# Mutating a nanobody paratope against a DRBM domain, round by round

The surface that matters here is a helical face of a DRBM domain-containing protein from Neoptera, possibly one domain of a longer chain. DRBM domains are best known for binding double-stranded RNA. The nanobody covers a greasy strip on the target (Phe12, Phe17, Ile21, Leu76, Leu79) bordered by positive charge at Lys80 and Arg84. Gln25 and Thr83 sit toward one side.

Target sequence: MLQSAVLKVQTFNYVQFLQEIASEQQFEVTYVDIEEKTITGKCQCLVQLSTLPVAVCHGQGGTSKEAQTEAALHALEYLKIMTRK

Starting nanobody: EVKLVESGGGLVQPGGSLRLSCAASGSTKPWFLMGWYRQTPGKQRDLVADILVGGSTDYGDSVKGRFTISRDNTKNTVYLQMNSLKPEDTAVYYCYGLLGLSREYWGQGTQVTVSS

In silico complex, binder last:
């Protein structure tokens, strides 16, 4: 079915984008899935950036991948703040 | 060659609307940050709005509630919807982009004039 090919073209991989930033800026990105669900039953994930200072961002979602993606998005928001002049 | 190309500027009456577009070309990677700055003669460029690859936005205080920024990460294009325009919005509007965390790019600018 053509549906999944269209979805792939429109899907942006925030986790991969964060890794590309990390490679360029030479810091490490580490994801930790949290076994406990939120009170509403969502998966949780933390992402740690080995920046100076170290940053930790949280994400949640209906799947572990969605939680990881949200953690990556929050890390990108953090990086925007740190690059503000 | 990486380029940012603005379009959509022009002359408009107070209270009117304009929509600016900025197309990025020459990079296969998505932009970390894209946005708009404006400048009047003799003054520094001021942030109008910017938008992160993840969709988070910031606005200058004087345009909040009147202007809306949006982007399409798959097209590397950013848009600025300007409503309720005032004469003090008259300026050259520059597209801005940050590729990675360190590579800054600017467009050539497009004139917006709000006058009766």
């Amino acid at each position: 079915m053509l549906q999944s090919a269209v979805l792939k073209v429109q899907t942006f991989n925030y986790v991969q984008f964060l890794q590309e930033i990390a490679s360029e800026q030479q810091f490490e990105v580490t994801y930790v899935d949290i076994e406990e669900k939120t009170i509403t039953g969502k998966c949780q994930c933390l992402v740690q950036l080995s920046t100076l200072p170290v940053a930790v961002c949280h994400g949640q979602g209906g799947t572990s991948k969605e939680a990881q993606t949200e953690a990556a998005l929050h890390a990108l928001e953090y990086l925007k703040i740190m690059t503000r002049k | 060659e990486v380029k940012l190309v603005e379009s959509g500027g022009g002359l408009v009456q107070p209270g009117g609307s304009l929509r600016l577009s900025c197309a990025a070309s020459g990079s296969t990677k998505p932009w970390f940050l894209m946005g708009w700055y404006r400048q009047t003669p003799g003054k520094q460029r001021d942030l109008v709005a910017d938008i992160l690859v993840g969709g988070s936005t910031d606005y200058g205080d004087s345009v909040k509630g009147r202007f809306t920024i949006s982007r399409d990460n798959t097209k590397n294009t950013v848009y600025l919807q300007m409503n309720s325009l005032k004469p003090e919005d008259t300026a050259v509007y520059y597209c801005y982009g940050l590729l990675g965390l360190s590579r800054e790019y600017w467009g050539q600018g497009t004139q917006v004039t709000v006058s009766s």

Numbering simply runs along each chain as shown, so it is not a standard antibody scheme. The structures and the binding effects were all computed by a model; nothing was measured.

In the starting pose, the binder's CDR1 lays Pro30 and Phe32 on the greasy strip, with Leu33 against target Lys80. In CDR2, Asp50 and Asp58 both form salt bridges with target Lys80 and Arg84, while Leu52 and Val53 add nonpolar contact. CDR3 contributes Leu101, which sits against target Ile21, Gln25 and Thr83. Each round below mutated the running best, which at first was this starting design.

## Round 1: Phe32Ile and Asp50Tyr

Phe32 in CDR1 lay across target Phe17, Leu76, Leu79 and the Lys80 side chain. Asp50 in CDR2 made salt bridges with target Lys80 and Arg84. The pair replaced an aromatic ring with a smaller aliphatic chain and an acid with a neutral ring.

Predicted binding was far weaker, and the running best stayed as it was. The model no longer placed the nanobody with confidence, so there were no new contacts to read. Losing the acid beside two positive target residues probably hurt, but the pair can't be separated.

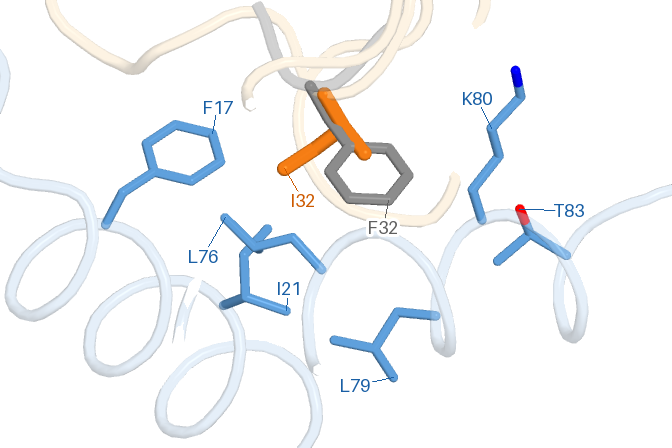
Close-up of Phe32Ile laid onto the earlier design's pose, with the old side chain in gray, the new one in orange and target residues Phe17, Ile21, Leu76, Leu79, Lys80 and Thr83 in blue. Here and below, any dashes link polar atoms that lie close in one sampled model; the discussion ignores those that don't recur across predictions.

## Round 2: Asp50Pro

This mutation took position 50 alone. The Asp there bridged target Lys80 and Arg84; proline is uncharged and stiffens the backbone.

The result was a much weaker predicted interaction, again without a trustworthy pose, so the starting design remained the running best. The likely reason is the missing negative charge, though proline's rigidity may have added to the damage.

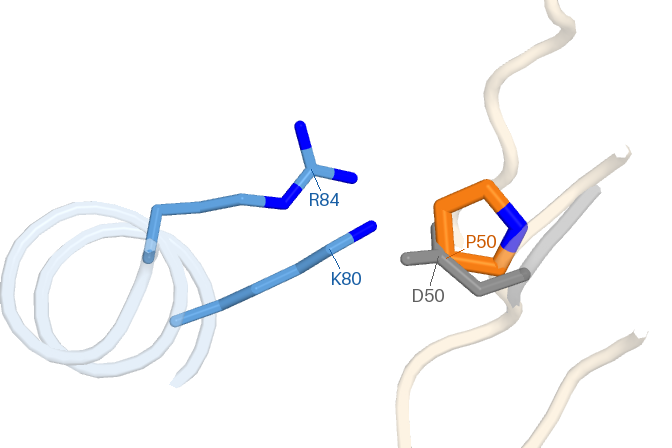
Close-up of Asp50Pro laid onto the earlier design's pose, with target residues Lys80 and Arg84.

## Round 3: Leu33Gln and Ser56Arg

Leu33 in CDR1 rested against target Lys80. Ser56 in CDR2 made only marginal contact with target Glu77 and Lys80. The first mutation swapped a nonpolar side chain for a polar one, and the second brought a long positive chain near an acidic target residue.

Predicted binding came out weaker, and neither mutation was kept. Arg56 did settle against target Glu77, but Gln33 had only slight contact with Lys80. Elsewhere, the binder's Leu52 let go of target Leu76 and Asp58 lost its bridge to Arg84. The new contact with Glu77 apparently did not make up for those losses.

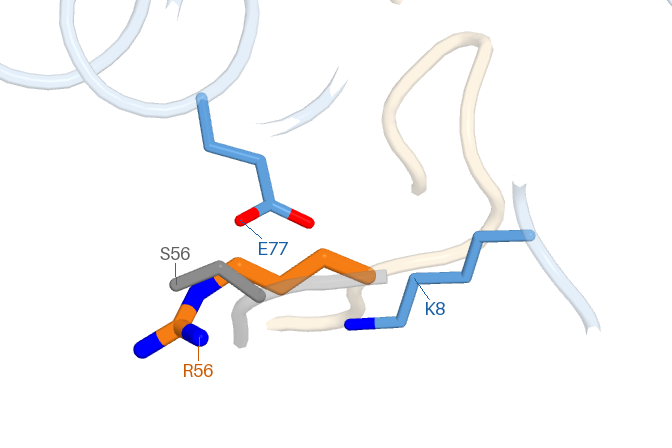
Close-up of Ser56Arg, with target residues Lys8 and Glu77.

## Round 4: Phe32Asp and Leu101Thr

Two nonpolar anchors changed together. Phe32 covered target Phe17, Leu76, Leu79 and Lys80, and Leu101 in CDR3 sat against target Ile21, Gln25 and Thr83. One became a charged acid, the other a smaller, more polar residue.

The model predicted far weaker binding and gave no reliable pose; the running best was unchanged. An acid facing a largely greasy strip is a plausible culprit, but Leu101Thr may share the blame.

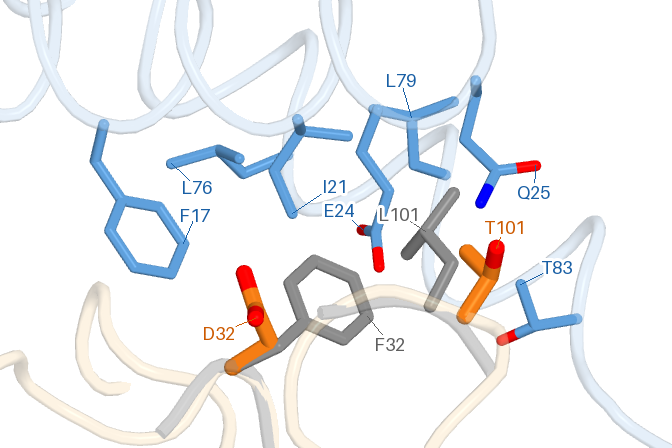
Close-up of Leu101Thr and Phe32Asp laid onto the earlier design's pose, with target residues Phe17, Ile21, Glu24, Gln25, Leu76, Leu79 and Thr83.

## Round 5: Trp31Pro

Trp31 sits in CDR1 between two contacting residues, yet it had no steady contact with the target itself. Proline removed the large ring and restricted the loop.

Predicted binding was weaker, so Trp31 stayed. The contacts were mixed: Pro31 lightly met target Phe17, the binder's Lys29 gained a salt bridge with target Glu20, and Phe32 reached Ile21, while Pro30 lost Phe17. That tally doesn't explain the drop, although a stiffer loop could be part of it.

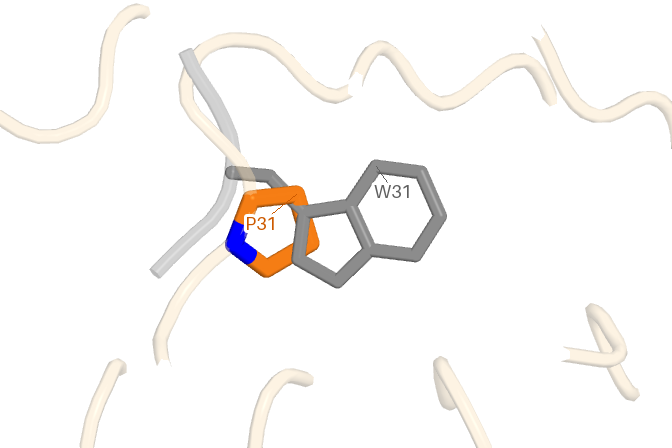
Close-up of Trp31Pro, where no target residue is close enough to be drawn.

## Round 6: Glu104Tyr

Glu104, late in CDR3, had a faint contact with target Lys85. Tyrosine replaced its negative charge with a neutral aromatic ring.

This too gave weaker predicted binding, and the mutation was dropped. Tyr104 found no lasting partner on the target, and the neighboring Leu101 lost its contact with Thr83. An acid near a lysine is a sensible match, so losing that charge may account for some of the decline.

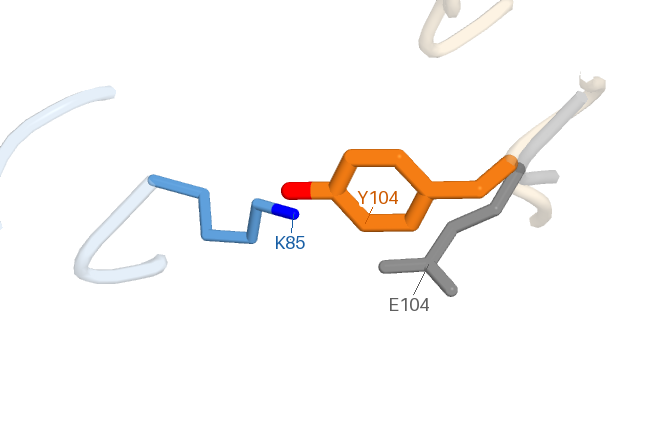
Close-up of Glu104Tyr, with target residue Lys85.

## Round 7: Gly54Val and Ser56Tyr

Both positions lie in CDR2 and had only light contact: Gly54 with target Tyr14 and Leu73, Ser56 with Glu77 and Lys80. The mutations added bulk at each.

Predicted binding weakened, leaving the running best in place. Val54 actually made good nonpolar contact with target Tyr14, Leu73 and Leu76, and Phe32 gained Ile21. Tyr56, however, held nothing steadily, Asp50 lost its bridge to Arg84, and Leu52 lost Leu76. The added bulk may have cost the neighboring CDR2 residues more than it gave.

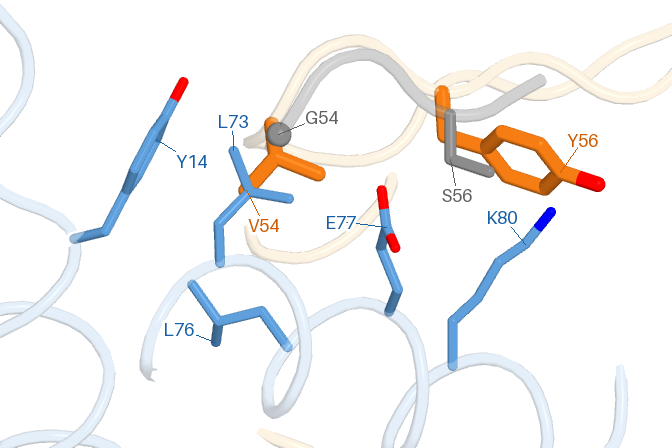
Close-up of Gly54Val and Ser56Tyr, with target residues Tyr14, Leu73, Leu76, Glu77 and Lys80.

## Round 8: Asp58Leu

Asp58, at the end of CDR2, formed salt bridges with target Lys80 and Arg84 and also lay against Arg84. Leucine is similar in size but carries no charge.

Binding was predicted to be much weaker, with no dependable pose, and Asp58 was retained. As the only mutation in the round, it suggests that the negative charge matters here more than side-chain bulk.

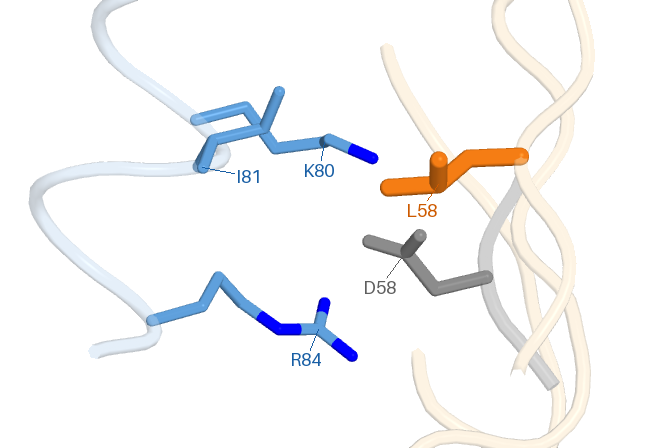
Close-up of Asp58Leu, with target residues Lys80, Ile81 and Arg84.

## Round 9: Trp31Arg and Glu104Pro

Trp31 had no steady target contact, and Glu104 only grazed target Lys85. Here CDR1 gained a positive charge while CDR3 lost a negative one.

The outcome was far weaker predicted binding and an uncertain pose, so neither mutation went forward. Both shift the binder toward positive charge, an unpromising direction near Lys80, Arg84 and Lys85, but the round can't say which mutation did more harm.

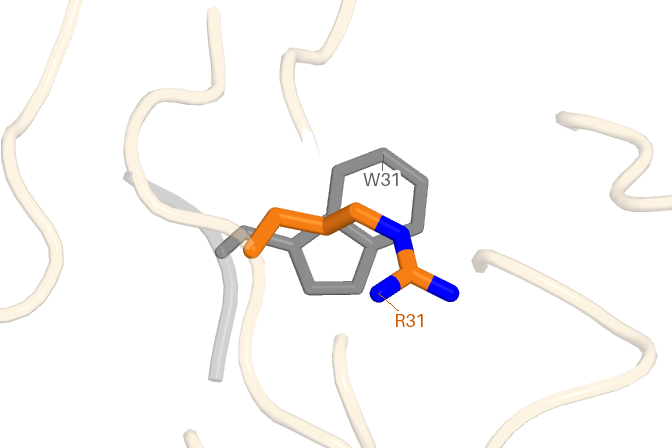
Close-up of Trp31Arg, where no target residue is close enough to be drawn.

## Round 10: Asp50Gly and Leu52Asn

Asp50 bridged target Lys80 and Arg84, while Leu52 lay against Leu76, Glu77 and Lys80. The mutations removed one side chain entirely and made the other polar.

Predicted binding fell far below that of the running best, which stood, and the pose was lost. As in the earlier changes at position 50, the acid was gone. Loss of Leu52's nonpolar surface may have contributed.

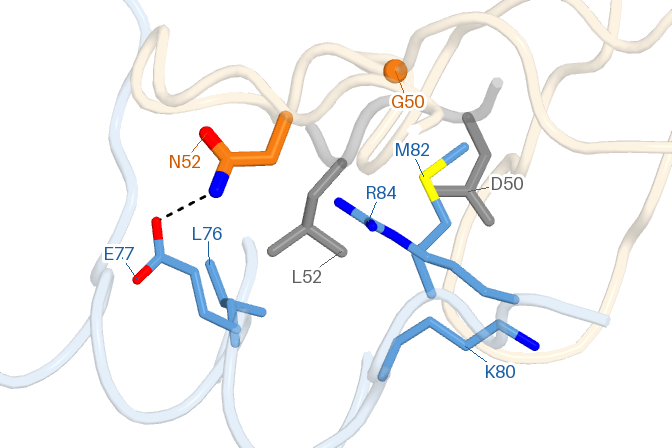
Close-up of Leu52Asn and Asp50Gly, with target residues Leu76, Glu77, Lys80, Met82 and Arg84.

## Round 11: Val53Ile and Asp58Glu

Val53 in CDR2 sat against target Phe12 and Phe17, and Asp58 bridged Lys80 and Arg84. Both mutations were conservative: a slightly larger aliphatic chain, and an acid one carbon longer.

Predicted binding was essentially unchanged, and the running best was kept. Ile53 held both phenylalanines and added target Tyr14, Glu58 kept both bridges, and Phe32 gained Ile21. Against that, Asp50 lost its bridge to Arg84. The gains and losses may simply have balanced.

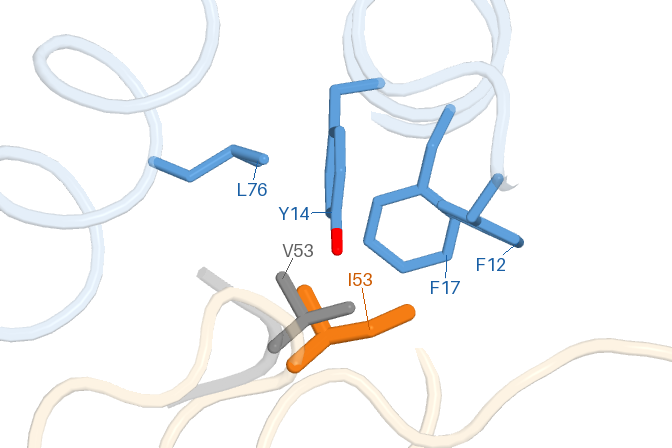
Close-up of Val53Ile, with target residues Phe12, Tyr14, Phe17 and Leu76.

## Round 12: Ser102Thr

Ser102 in CDR3 lightly met target Glu24 and Gln25. Threonine keeps the hydroxyl and adds a methyl group.

No real difference in predicted binding appeared, so serine stayed. Thr102 kept its slight contact with Gln25 but not the one with Glu24. With such similar side chains in a marginal spot, a flat result is unsurprising.

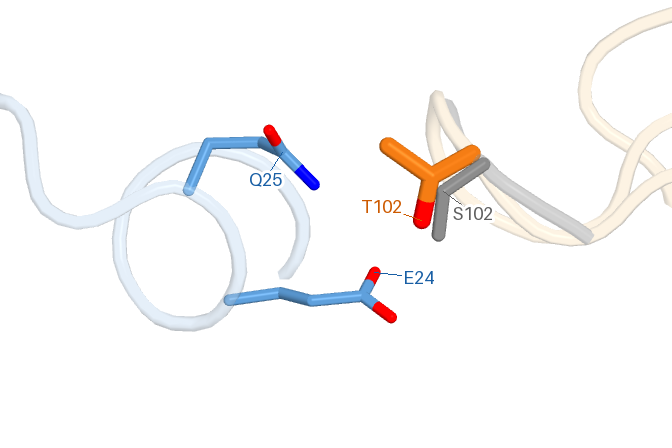
Close-up of Ser102Thr, with target residues Glu24 and Gln25.

## Round 13: Phe32Met and Ser56Arg

Phe32 again covered target Phe17, Leu76, Leu79 and Lys80, while Ser56 had its weak contact with Glu77 and Lys80. Methionine is nonpolar but lacks the ring; arginine at 56 had appeared before with a different partner.

Predicted binding was far weaker, the pose was unreliable, and the running best did not change. Greasiness alone may not be enough at position 32, where an aromatic ring seems to suit the strip. Ser56Arg still clouds that reading.

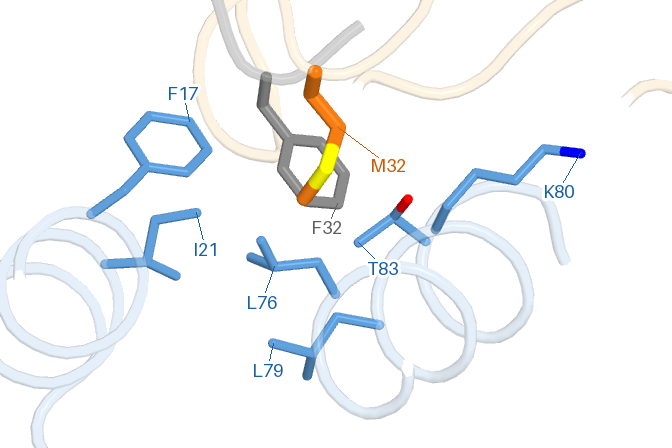
Close-up of Phe32Met, with target residues Phe17, Ile21, Leu76, Leu79, Lys80 and Thr83.

## Round 14: Lys29Ser

Lys29, at the start of the CDR1 contact region, came only lightly into contact with target Glu20. Serine is shorter and uncharged.

The model expected weaker binding, and Lys29 was kept. Ser29 had no steady contact, and Asp58, over in CDR2, lost its bridge to target Arg84. Losing a positive charge near an acidic target residue is a reasonable partial explanation.

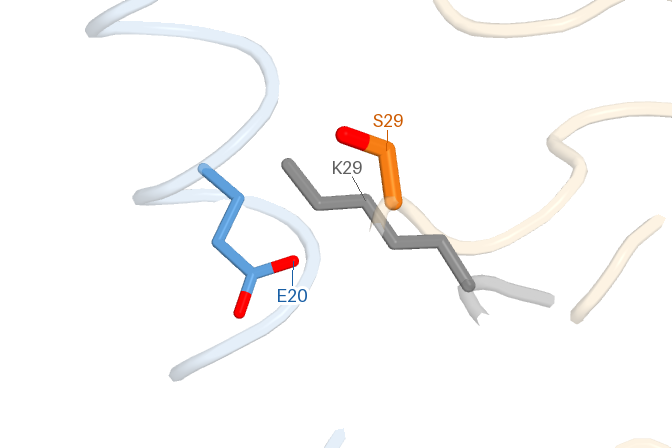
Close-up of Lys29Ser, with target residue Glu20.

## Round 15: Leu33Arg

This round isolated position 33, where Leu33 rested on target Lys80. Arginine is longer and positively charged.

Predicted binding dropped sharply, no confident placement came back, and leucine remained. A charged, water-loving side chain probably fits poorly where a nonpolar one had been, and its positive charge would also face Lys80.

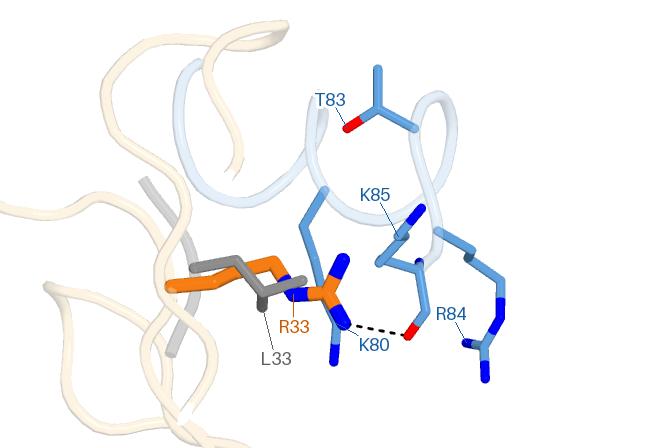
Close-up of Leu33Arg, with target residues Lys80, Thr83, Arg84 and Lys85.

## Round 16: Val53Leu and Asp58Thr

Val53 touched target Phe12 and Phe17; Asp58 bridged Lys80 and Arg84. Leucine kept position 53 nonpolar, whereas threonine removed the acid at 58.

The prediction was much weaker binding with no usable pose, so the running best held. The lost charge at 58 is the likelier cause, in line with Asp58Leu, but Val53Leu was never tested alone.

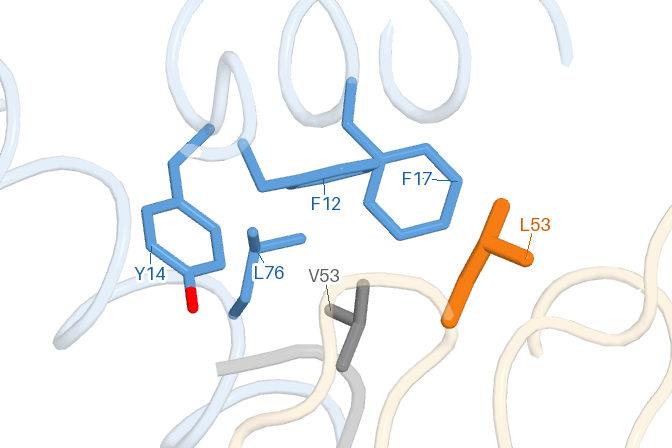
Close-up of Val53Leu, with target residues Phe12, Tyr14, Phe17 and Leu76.

## Round 17: Leu33Glu and Glu104Ser

Leu33 contacted target Lys80, and Glu104 lightly met Lys85. The pair placed an acid at 33 and removed one at 104.

Although Glu33 might have been expected to pair with Lys80, predicted binding was far weaker and the pose was lost. Neither mutation was adopted. Position 33 seems to favor a nonpolar side chain over a charge of either sign, with the caveat that Glu104Ser came along.

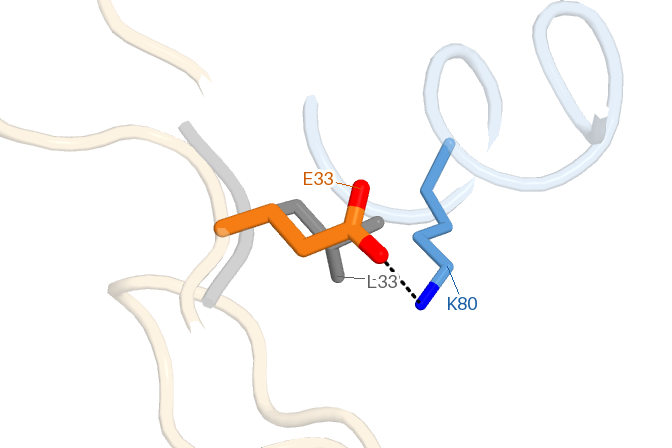
Close-up of Leu33Glu, with target residue Lys80.

## Round 18: Trp31Phe and Asp58Glu

Trp31 had no steady target contact, and Asp58 carried its bridges to target Lys80 and Arg84. Phenylalanine is a smaller aromatic; glutamate keeps the acid on a longer chain.

Predicted binding was stronger, and both mutations were carried forward into a new running best. Phe31 lightly met target Phe17, Glu58 preserved both salt bridges, and Phe32 gained Ile21. Keeping both the aromatic character and the charge fits this result, but the two contributions were not separated.

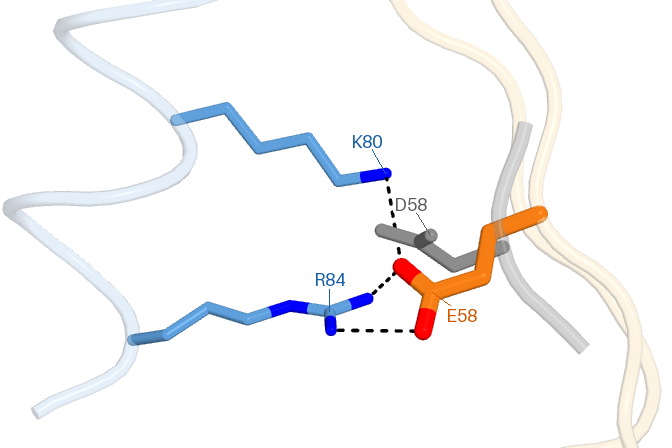
Close-up of Asp58Glu, with target residues Lys80 and Arg84.

## Round 19: Pro30Thr

The running best now carried Phe31 and Glu58. Pro30 in CDR1 lay against target Phe12 and Phe17. Threonine is similarly small but more polar, and it frees the backbone from proline's ring.

Predicted binding was stronger again, so Thr30 joined the running best. Thr30 touched the same two phenylalanines, while Phe32 gave up Ile21. These contacts don't explain the improvement; a more flexible loop is only a possibility.

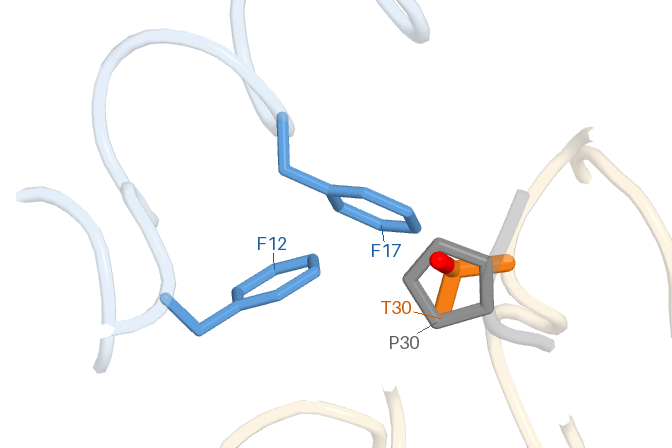
Close-up of Pro30Thr, with target residues Phe12 and Phe17.

## The final design

The overall best was the round 19 design, carrying Pro30Thr, Trp31Phe and Asp58Glu. Its predicted binding was far stronger than the starting design's, and the model was confident in the interface.

Final nanobody: EVKLVESGGGLVQPGGSLRLSCAASGSTKTFFLMGWYRQTPGKQRDLVADILVGGSTEYGDSVKGRFTISRDNTKNTVYLQMNSLKPEDTAVYYCYGLLGLSREYWGQGTQVTVSS

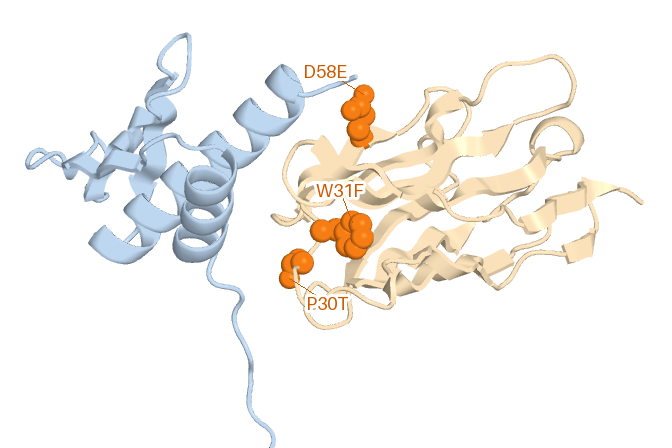
The whole final complex, with the target in pale blue, the binder in pale orange and the side chains that differ from the start as orange spheres.

## What this target wants from a binder

The predictions favor an acid at binder positions 50 and 58, facing target Lys80 and Arg84. Asp50Pro and Asp58Leu each failed badly alone, while Glu58 kept its bridges in both rounds where it appeared. In the final model, Asp50 bridged Lys80 and Glu58 bridged both.

They also favor nonpolar side chains against the greasy strip. Phe32 looked hard to replace: Ile, Asp and Met all accompanied large losses, though always with a second mutation. Leu33 should stay nonpolar, since Gln, Arg and Glu all did worse and Arg did so alone. Leu52 and Leu101 probably belong in this group, but their polar replacements were tested only in pairs. Val53 accepted Ile without a clear change; Leu remains unresolved.

At the edges, Lys29 and Glu104 appear worth keeping near acidic and basic target residues respectively; in the final model, Lys29 and Arg103 both paired with target Glu24. Position 30 favored Thr over Pro, and position 31 did well with Phe, though only alongside Asp58Glu. What to avoid is neutralizing the acids facing Lys80 and Arg84, putting polar or charged groups at position 33, and judging a mutation by its own new contacts alone: Val54 and Arg56 both gained some in designs predicted to bind more weakly.